Client: A glutamate on a target helix meets the starting nanobody through both its charge and its backbone. The target is a YhcH/YjgK/YiaL family protein from Pasteurellaceae: MIFGHISNVNPNPYPQAIRLALEYLTKTDFDAMTPGRYSLKGDKIYVQVLDLETKPKAEYLPEIHRTFIDVQYLHAGTEIMAVSPDLGNNPVAIEYDPERDILYYAEVENEQELHCQPGNFAVFFPEDTHRAAIYDGSGKIRKIVVKIALSEIEESL

The starting nanobody is: EVQLVESGGGVVQPGGSLRLSCAASGFTIGKNVMSWVRQAPGKGPEWVSRIIAGSDKTYYADSVKGRFTISRDNSKNTLYLQMNSLRPEDTALYYCARWIESGGRFSSSSQGTLVTVSS

Folding the sequences together gives this model.
């Protein structure tokens, strides 16, 4: 996983698809956008603009994705993003859904909490269990999720 | 309309037992991932136990493992939490919640049931 702030990131060490996502996040006026899905590169790289209510951590299950990477960016408000490395030994709560590209675990071990402010971002790879939009003082947030197909990362290597 | 109604809370001595019930309407409890959550005075909500849809597979927080048992009776559309060897730190408001797959979180509209463990 990667954790940073959009105002001070060196994109050069990252794969081209992640650099494209970070550049998009830096340049875009999200205050001017409506919630919805936007395409950056067909169905391989797309953007979700989300207005969400934050909830206690207990209301979420840890999740993974198998075919996409998440670049999660907090635009407004505060949230916790919780993360734990997937070692392949977590009990499954909801089996993998290939249509949604998601699996939910019943529990995870060694979970770390990232206390996020506007401008913070995290990159979650398929091996990163995560749950986000966790209440940390703001009842409502605007966040941006850039979804990057794994094939776009493998091609750029 | 989806509703969850908890009952069975009360005041109990340390080392005692209680059984909580969560009666569900508007959905089938056996087809849903269900959770018990508690909130102690002055603290945030803490998950306690989960039961997986379509199976008897159960999971517990470390703080309650070996003392608490989650179960369900599909014929009564009711979820249970058997709490044994109760301790003062188990004092909390307990509520049940169901997983909302489209929303990616547990949801509850109930008030919960209060458990107080004190001498």
């Amino acid at each position: 996983m990667i954790f940073g702030h959009i105002s001070n990131v060196n994109p050069n060490p990252y794969p081209q698809a992640i650099r494209l996502a970070l550049e998009y996040l830096t340049k875009t006026d999200f205050d001017a956008m409506t919630p919805g899905r936007y395409s950056l590169k067909g169905d391989k790289i797309y953007v979700q603009v989300l207005d969400l209510e934050t909830k206690p951590k207990a209301e979420y299950l840890p999740e993974i994705h198998r075919t996409f990477i998440d670049v999660q960016y907090l635009h407004a408000g505060t949230e916790i993003m919780a993360v734990s490395p997937d070692l392949g030994n977590n009990p499954v709560a909801i089996e993998y859904d290939p249509e949604r590209d998601i699996l939910y675990y019943a529990e995870v071990e060694n979970e770390q909490e990232l206390h996020c402010q506007p401008g913070n971002f995290a990159v979650f790879f398929p091996e990163d269990t995560h749950r986000a939009a966790i209440y940390d003082g703001s009842g409502k947030i605007r966040k941006i999720v850039v979804k990057i197909a794994l094939s776009e990362i493998e091609e750029s290597l | 309309e989806v509703q969850l109604v908890e009952s069975g809370g009360g005041v109990v001595q340390p080392g005692g037992s209680l059984r909580l019930s969560c009666a569900a309407s508007g959905f089938t409890i056996g087809k849903n991932v269900m959770s018990w959550v508690r909130q102690a005075p002055g603290k945030g909500p803490e998950w306690v136990s989960r039961i997986i849809a379509g199976s008897d597979k159960t999971y517990y927080a470390d703080s309650v493992k070996g003392r608490f048992t989650i179960s369900r009776d599909n014929s009564k559309n009711t979820l249970y939490l058997q709490m044994n060897s109760l301790r003062p730190e188990d004092t909390a408001l307990y509520y049940c919640a169901r997983w909302i797959e489209s929303g990616g979180r547990f949801s509850s509209s109930s008030q919960g049931t209060l458990v107080t463990v004190s001498s």

How do they fit together?

Consultant: Every structure and outcome here is a computed prediction, with no laboratory measurement behind it. Numbering runs sequentially along each chain, not by an antibody scheme. That glutamate, target E59, forms a salt bridge with binder R105 and a backbone hydrogen bond with binder F106. Nearby, binder R50, W99 and F106 gather around target L61.

Client: Does S102E/S107L give better affinity than the starting design has?

Consultant: Neither binder serine has a steady target contact. Predicted affinity is far poorer, so the start remains the running best. The design cannot be placed reliably on the target, and the old contacts don't explain why.

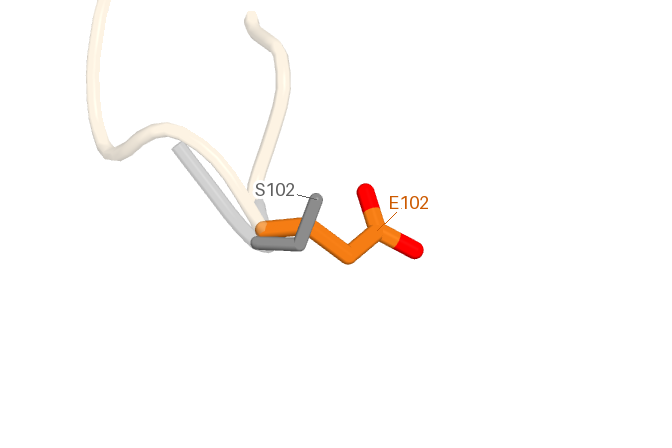
S102E, with no target residue near enough to draw; close-ups show old side chains in gray, new ones in orange and target residues in blue. Only one of the repeated predictions is pictured each time, with dashes for its possible hydrogen bonds; some don't hold up in repeat predictions, and the text doesn't count them.

Client: What does G30Y/S107L do to affinity?

Consultant: Binder G30 and S107 make no lasting contact with the target. The pair sharply reduces predicted affinity. Neither replacement engages the target, and binder R50 moves away from target R131, which offers no clear explanation. S107L is common to both designs so far, but isn't isolated.

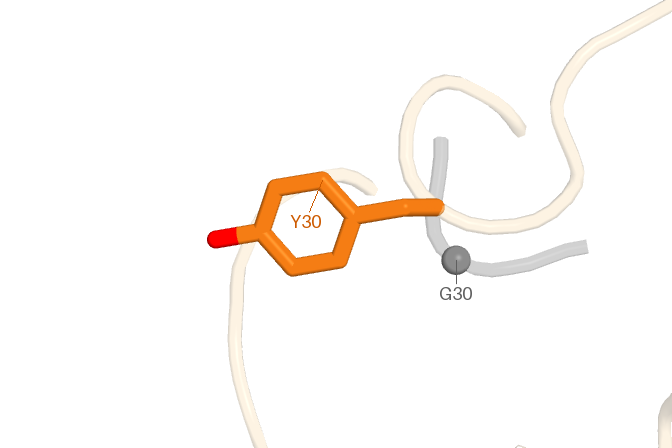
G30Y, with no target residue close enough to show.

Client: Does I52L/E101Y compromise binding relative to the running best?

Consultant: Binder I52 rests on target A93, and binder E101 has a backbone hydrogen bond to target R100. Yes, modelled binding is weaker. Leucine keeps the A93 contact, while tyrosine trades the hydrogen bond for packing on target I94. Binder R50 again leaves target R131. These changes don't single out either swap.

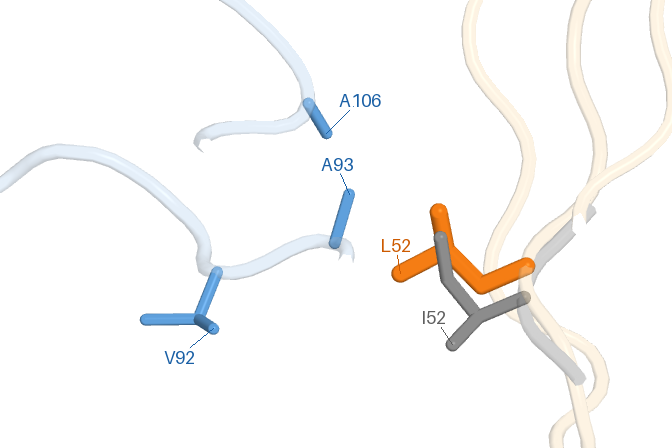
I52L beside target V92, A93 and A106.

Client: Does R50Y/W99S give better affinity than the running best has?

Consultant: Binder R50 lies against target L61, near R131, and hydrogen-bonds to the A106 backbone. Binder W99 covers target Y60, L61, I94 and Y104. No, predicted affinity is much poorer, and no dependable pose emerges. Serine probably cannot fill tryptophan's space, though losing the arginine may also matter.

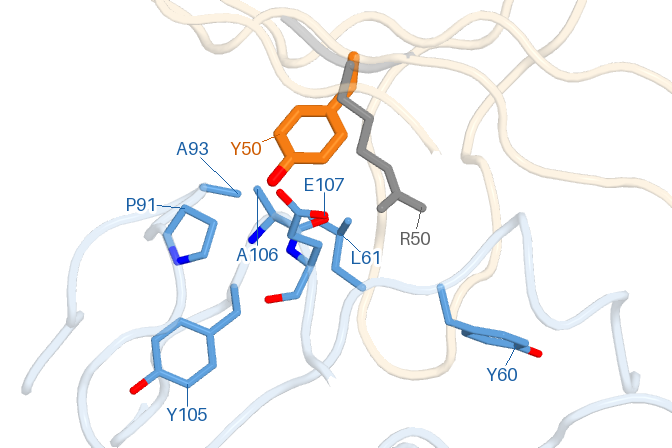
R50Y laid onto the earlier design's pose, near target L61, A93 and A106.

Client: How does R50F/W99L affect affinity?

Consultant: It replaces the same binder residues around target L61, and greatly reduces expected affinity. The binder's placement becomes uncertain. Both replacements are hydrophobic, which suggests that this patch also needs tryptophan's broad ring, arginine's hydrogen bonding, or both.

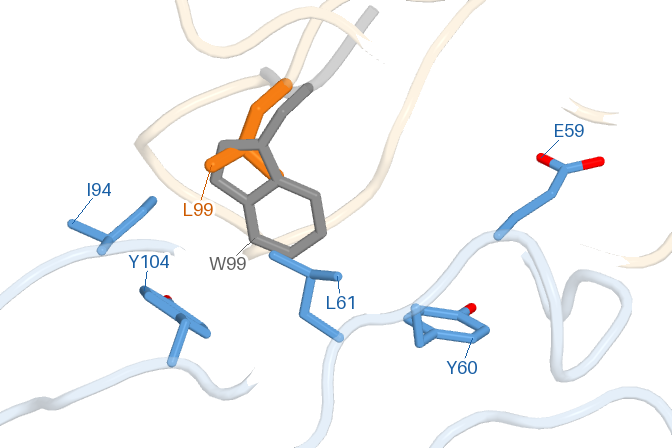
W99L among target Y60, L61, I94 and Y104.

Client: Does V33W/R105H compromise binding?

Consultant: Binder V33 grazes target A93 and I94. Binder R105 lies along target K55, E59 and Y60, pairing its charge with E59. Yes, predicted binding suffers badly, with no trustworthy pose. Histidine is shorter and mostly neutral, so it probably loses the salt bridge, and tryptophan may crowd valine's space.

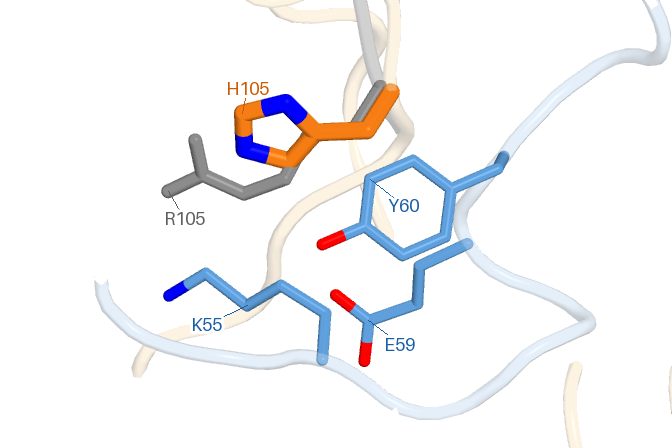
R105H beside target K55, E59 and Y60.

Client: Does R105F/F106S improve on the running best's affinity?

Consultant: Binder R105 supplies that salt bridge, while F106 bonds to the backbone of target E59 and presses against E59 and L61. No, computed affinity is far poorer, and the arrangement is unresolved. The likely costs are the charge at 105 and the ring at 106.

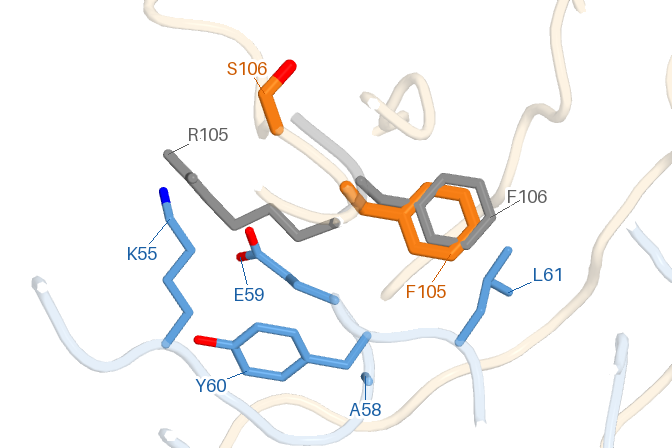
R105F/F106S with target K55, E59, Y60 and L61.

Client: What does Y59I/E101Q do to affinity?

Consultant: Binder Y59 sits on target P91, A106 and E107, and binder E101 has its backbone bond to target R100. Predicted affinity falls steeply. Yet isoleucine touches the same residues, and glutamine keeps the bond and adds packing on R100. The contacts don't explain the loss, although isoleucine may cover the loops less well than a flat ring.

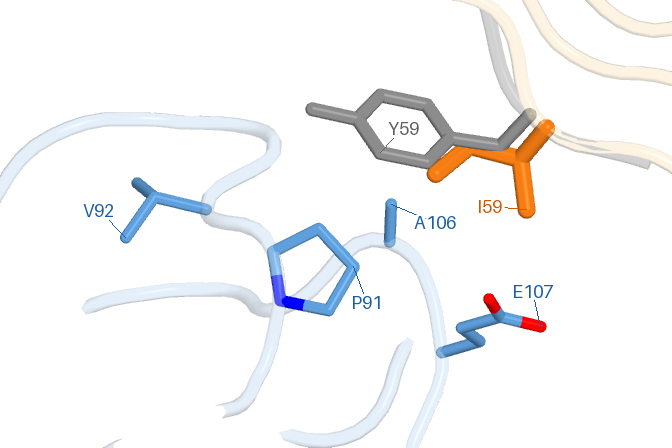
Y59I against target P91, A106 and E107.

Client: Does Y59R/W99L compromise binding?

Consultant: Binder Y59 covers the target patch around P91, and binder W99 the one around L61 and I94. Yes, modelled binding is far weaker, with no reliable placement. Losing aromatic surface is a plausible cause, but neither swap's share is clear.

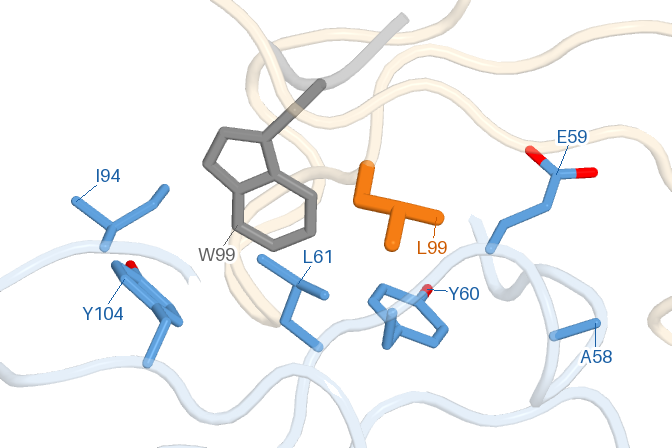
W99L near target Y60, L61, I94 and Y104.

Client: Does R50I/F106N give better affinity?

Consultant: Both binder residues touch target L61, with R50 bonding to the target backbone at A106 and F106 at E59. No, predicted affinity is much poorer, and the pose is uncertain. Isoleucine's side chain cannot donate a hydrogen bond, and small, polar asparagine probably leaves L61 less covered.

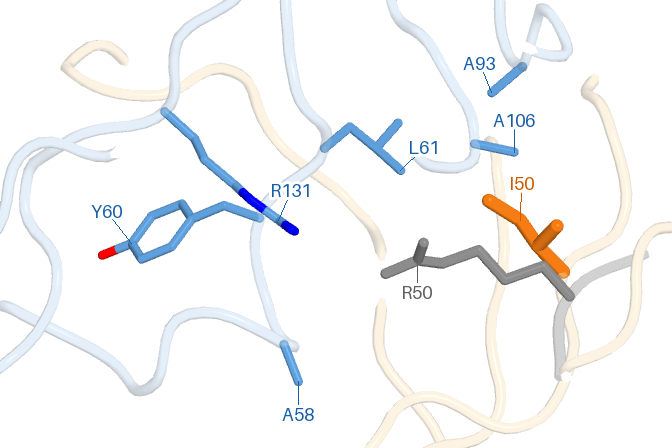
R50I among target A58, L61, A106 and R131.

Client: What does I100D/G103E do to affinity?

Consultant: Neither binder I100 nor G103 touches the target consistently. The pair raises predicted affinity and becomes the running best. The new residues make no steady contact either, so direct contacts don't explain it. Added negative charge might suit target R100 or reshape the binder loop.

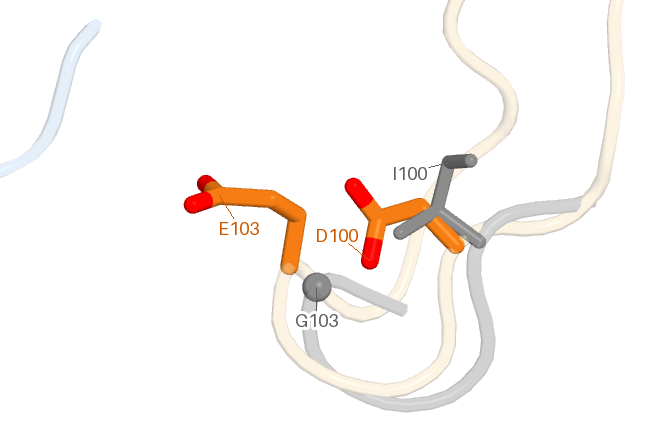
I100D/G103E, with no target residue within drawing distance.

Client: Does adding E101Y/S102E compromise binding?

Consultant: In the running best, binder E101 forms a salt bridge with target R100 but sits near the like-charged target D97. Binder S102 has no steady partner. No, it's a predicted improvement, and both swaps carry forward. Y101 packs against target I94 and makes a backbone hydrogen bond to R100, which E102 just brushes. Shifting the charge along the loop may ease repulsion from D97. E101Y also appears in an earlier, weaker design, so its company seems to matter.

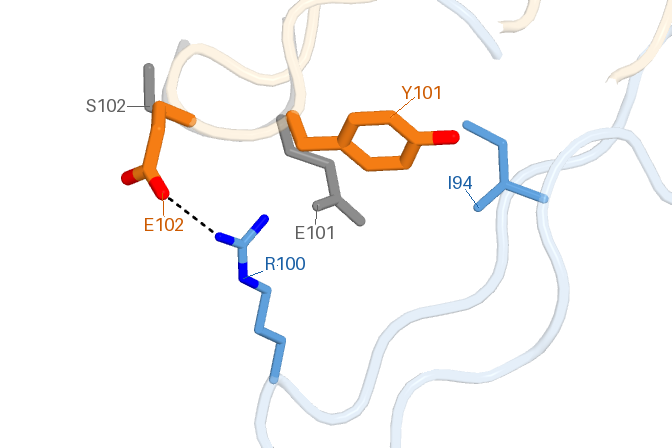
E101Y/S102E beside target I94 and R100.

Client: Does R105K/F106Y give better affinity than this running best has?

Consultant: Binder R105 spans target K55, E59 and Y60, and binder F106 holds E59 and L61. No, expected affinity is far poorer. Tyrosine preserves phenylalanine's contacts, but lysine packs only against Y60, losing the salt bridge while staying near positive K55. Binder R50 also shifts onto target A106, losing a backbone bond to target A58 present in the running best. Positive charge alone seems insufficient at 105, though tyrosine's hydroxyl could contribute to the loss.

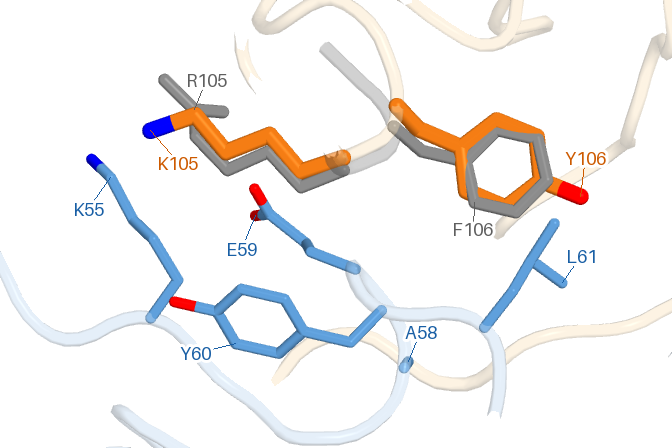
R105K/F106Y with target K55, E59, Y60 and L61.

Client: What does V33I/Y101F do to affinity?

Consultant: Binder V33 and Y101 both rest on target I94, and Y101 has the backbone bond to target R100. The pair reduces predicted affinity. Isoleucine reaches target A93 as well as I94. Phenylalanine keeps I94 but loses the R100 bond, and binder R50 loses its bond to target A58. Since both bonds involve backbone, a small shift in seating may be responsible.

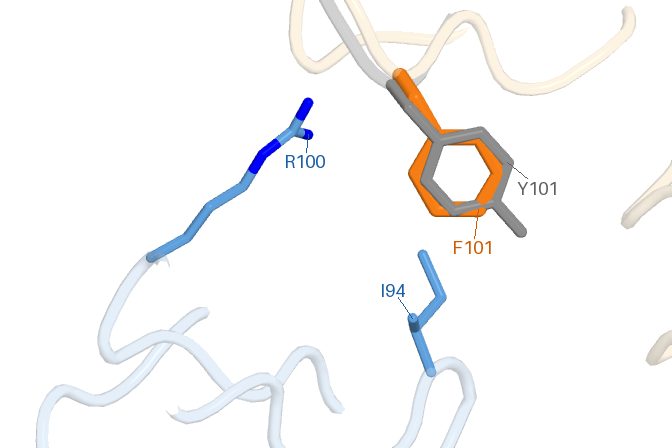
Y101F next to target I94 and R100.

Client: Does N32Y/I52L compromise binding?

Consultant: Binder N32 has no regular target contact, and I52 leans on target A93. No, modelled binding improves, making this the running best. L52 still meets A93, and Y32 gains no steady partner, so the contacts leave the gain unexplained. With I52L present in both a weaker and a stronger prediction, leucine can't simply be called better.

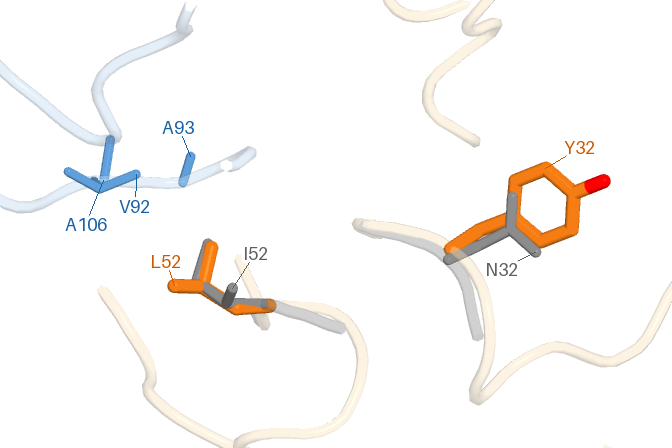
N32Y/I52L with target V92, A93 and A106.

Client: Does V33F/R105K give better affinity?

Consultant: Binder V33 touches target I94, and binder R105 bridges to target E59 alongside K55 and Y60. No, predicted affinity is far poorer, and no convincing pose appears. Phenylalanine may be too bulky at 33, and lysine may again miss the salt bridge.

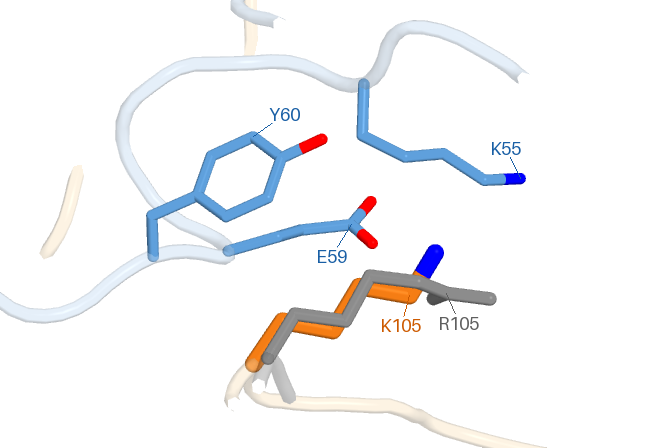
R105K facing target K55, E59 and Y60.

Client: What does G104E/R105N do to affinity?

Consultant: Binder G104 only skims target Y60 and Y104, while R105 holds target E59. Computed affinity drops heavily. Binder E104 gains a salt bridge to target R100, plus packing and a hydrogen bond with target Y104, but approaches negative E63. Binder N105 keeps target K55 and Y60 and loses E59. Elsewhere, binder W99 picks up target Y60, and R50 loses its A58 bond. The new contacts apparently cannot offset the lost ones, the repulsion or the loss of glycine's flexibility.

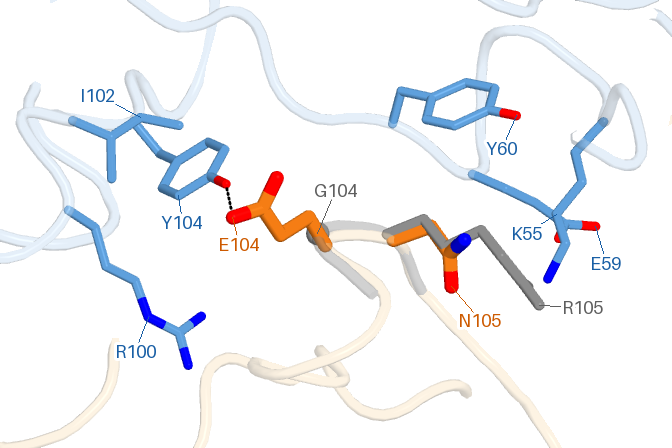
G104E/R105N among target K55, E59, Y60, R100 and Y104.

Client: Does Y101N/E102S compromise binding?

Consultant: Binder Y101 contacts target I94 and R100, and E102 lightly touches R100. No, predicted binding about matches the running best, which stays unchanged. N101 keeps the backbone bond to R100 without the I94 packing, S102 has no steady contact, and binder R50 loses its A58 bond. That suggests neither the ring at 101 nor the A58 bond is essential.

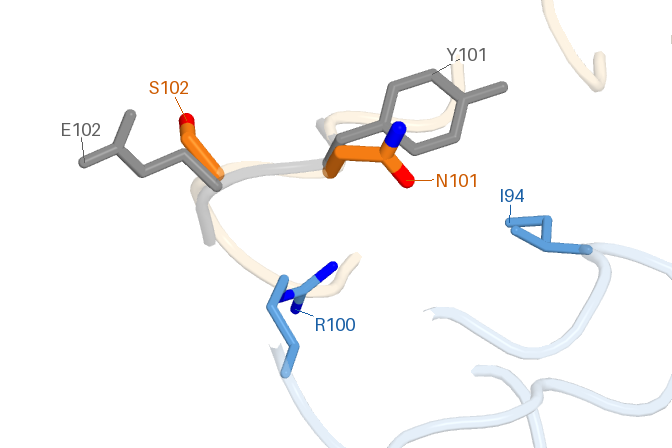
Y101N/E102S beside target I94 and R100.

Client: Which design is best overall?

Consultant: The one carrying N32Y/I52L/I100D/E101Y/S102E/G103E. It is predicted to bind far better than the start, with a confidently modelled interface. Its sequence is: EVQLVESGGGVVQPGGSLRLSCAASGFTIGKYVMSWVRQAPGKGPEWVSRILAGSDKTYYADSVKGRFTISRDNSKNTLYLQMNSLRPEDTALYYCARWDYEEGRFSSSSQGTLVTVSS

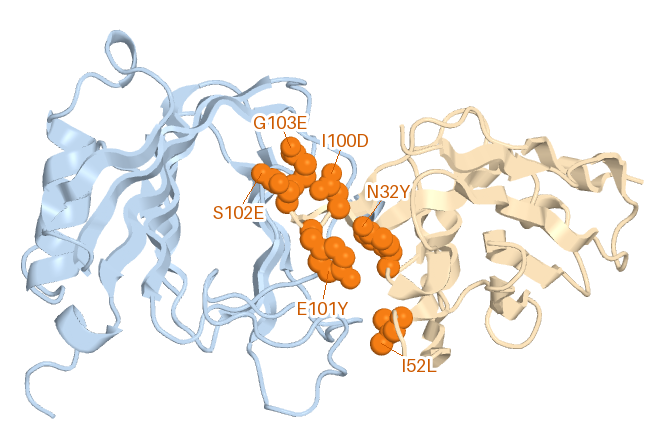
The whole final complex, with the target pale blue, the binder pale orange and side chains that differ from the start as orange spheres.

Client: What does this target want from a binder?

Consultant: The predictions favor keeping the core: binder R105 to reach target E59, the large rings of W99 and F106 around target L61, R50 to bond to the target backbone, and Y59 across target P91, A106 and E107. Binder P45 and W47 add packing on target P56 and A58, though neither is varied.

The predicted gains lie around that core, with an acidic binder loop carrying D100, E102 and E103, and with Y32 alongside L52. Position 101 accommodates tyrosine or asparagine, each keeping a backbone bond to target R100. The predictions disfavor shrinking the core aromatics, enlarging V33, introducing S107L or replacing either core arginine, even with lysine at 105. Because every design pairs its swaps, these single-position preferences remain inferences.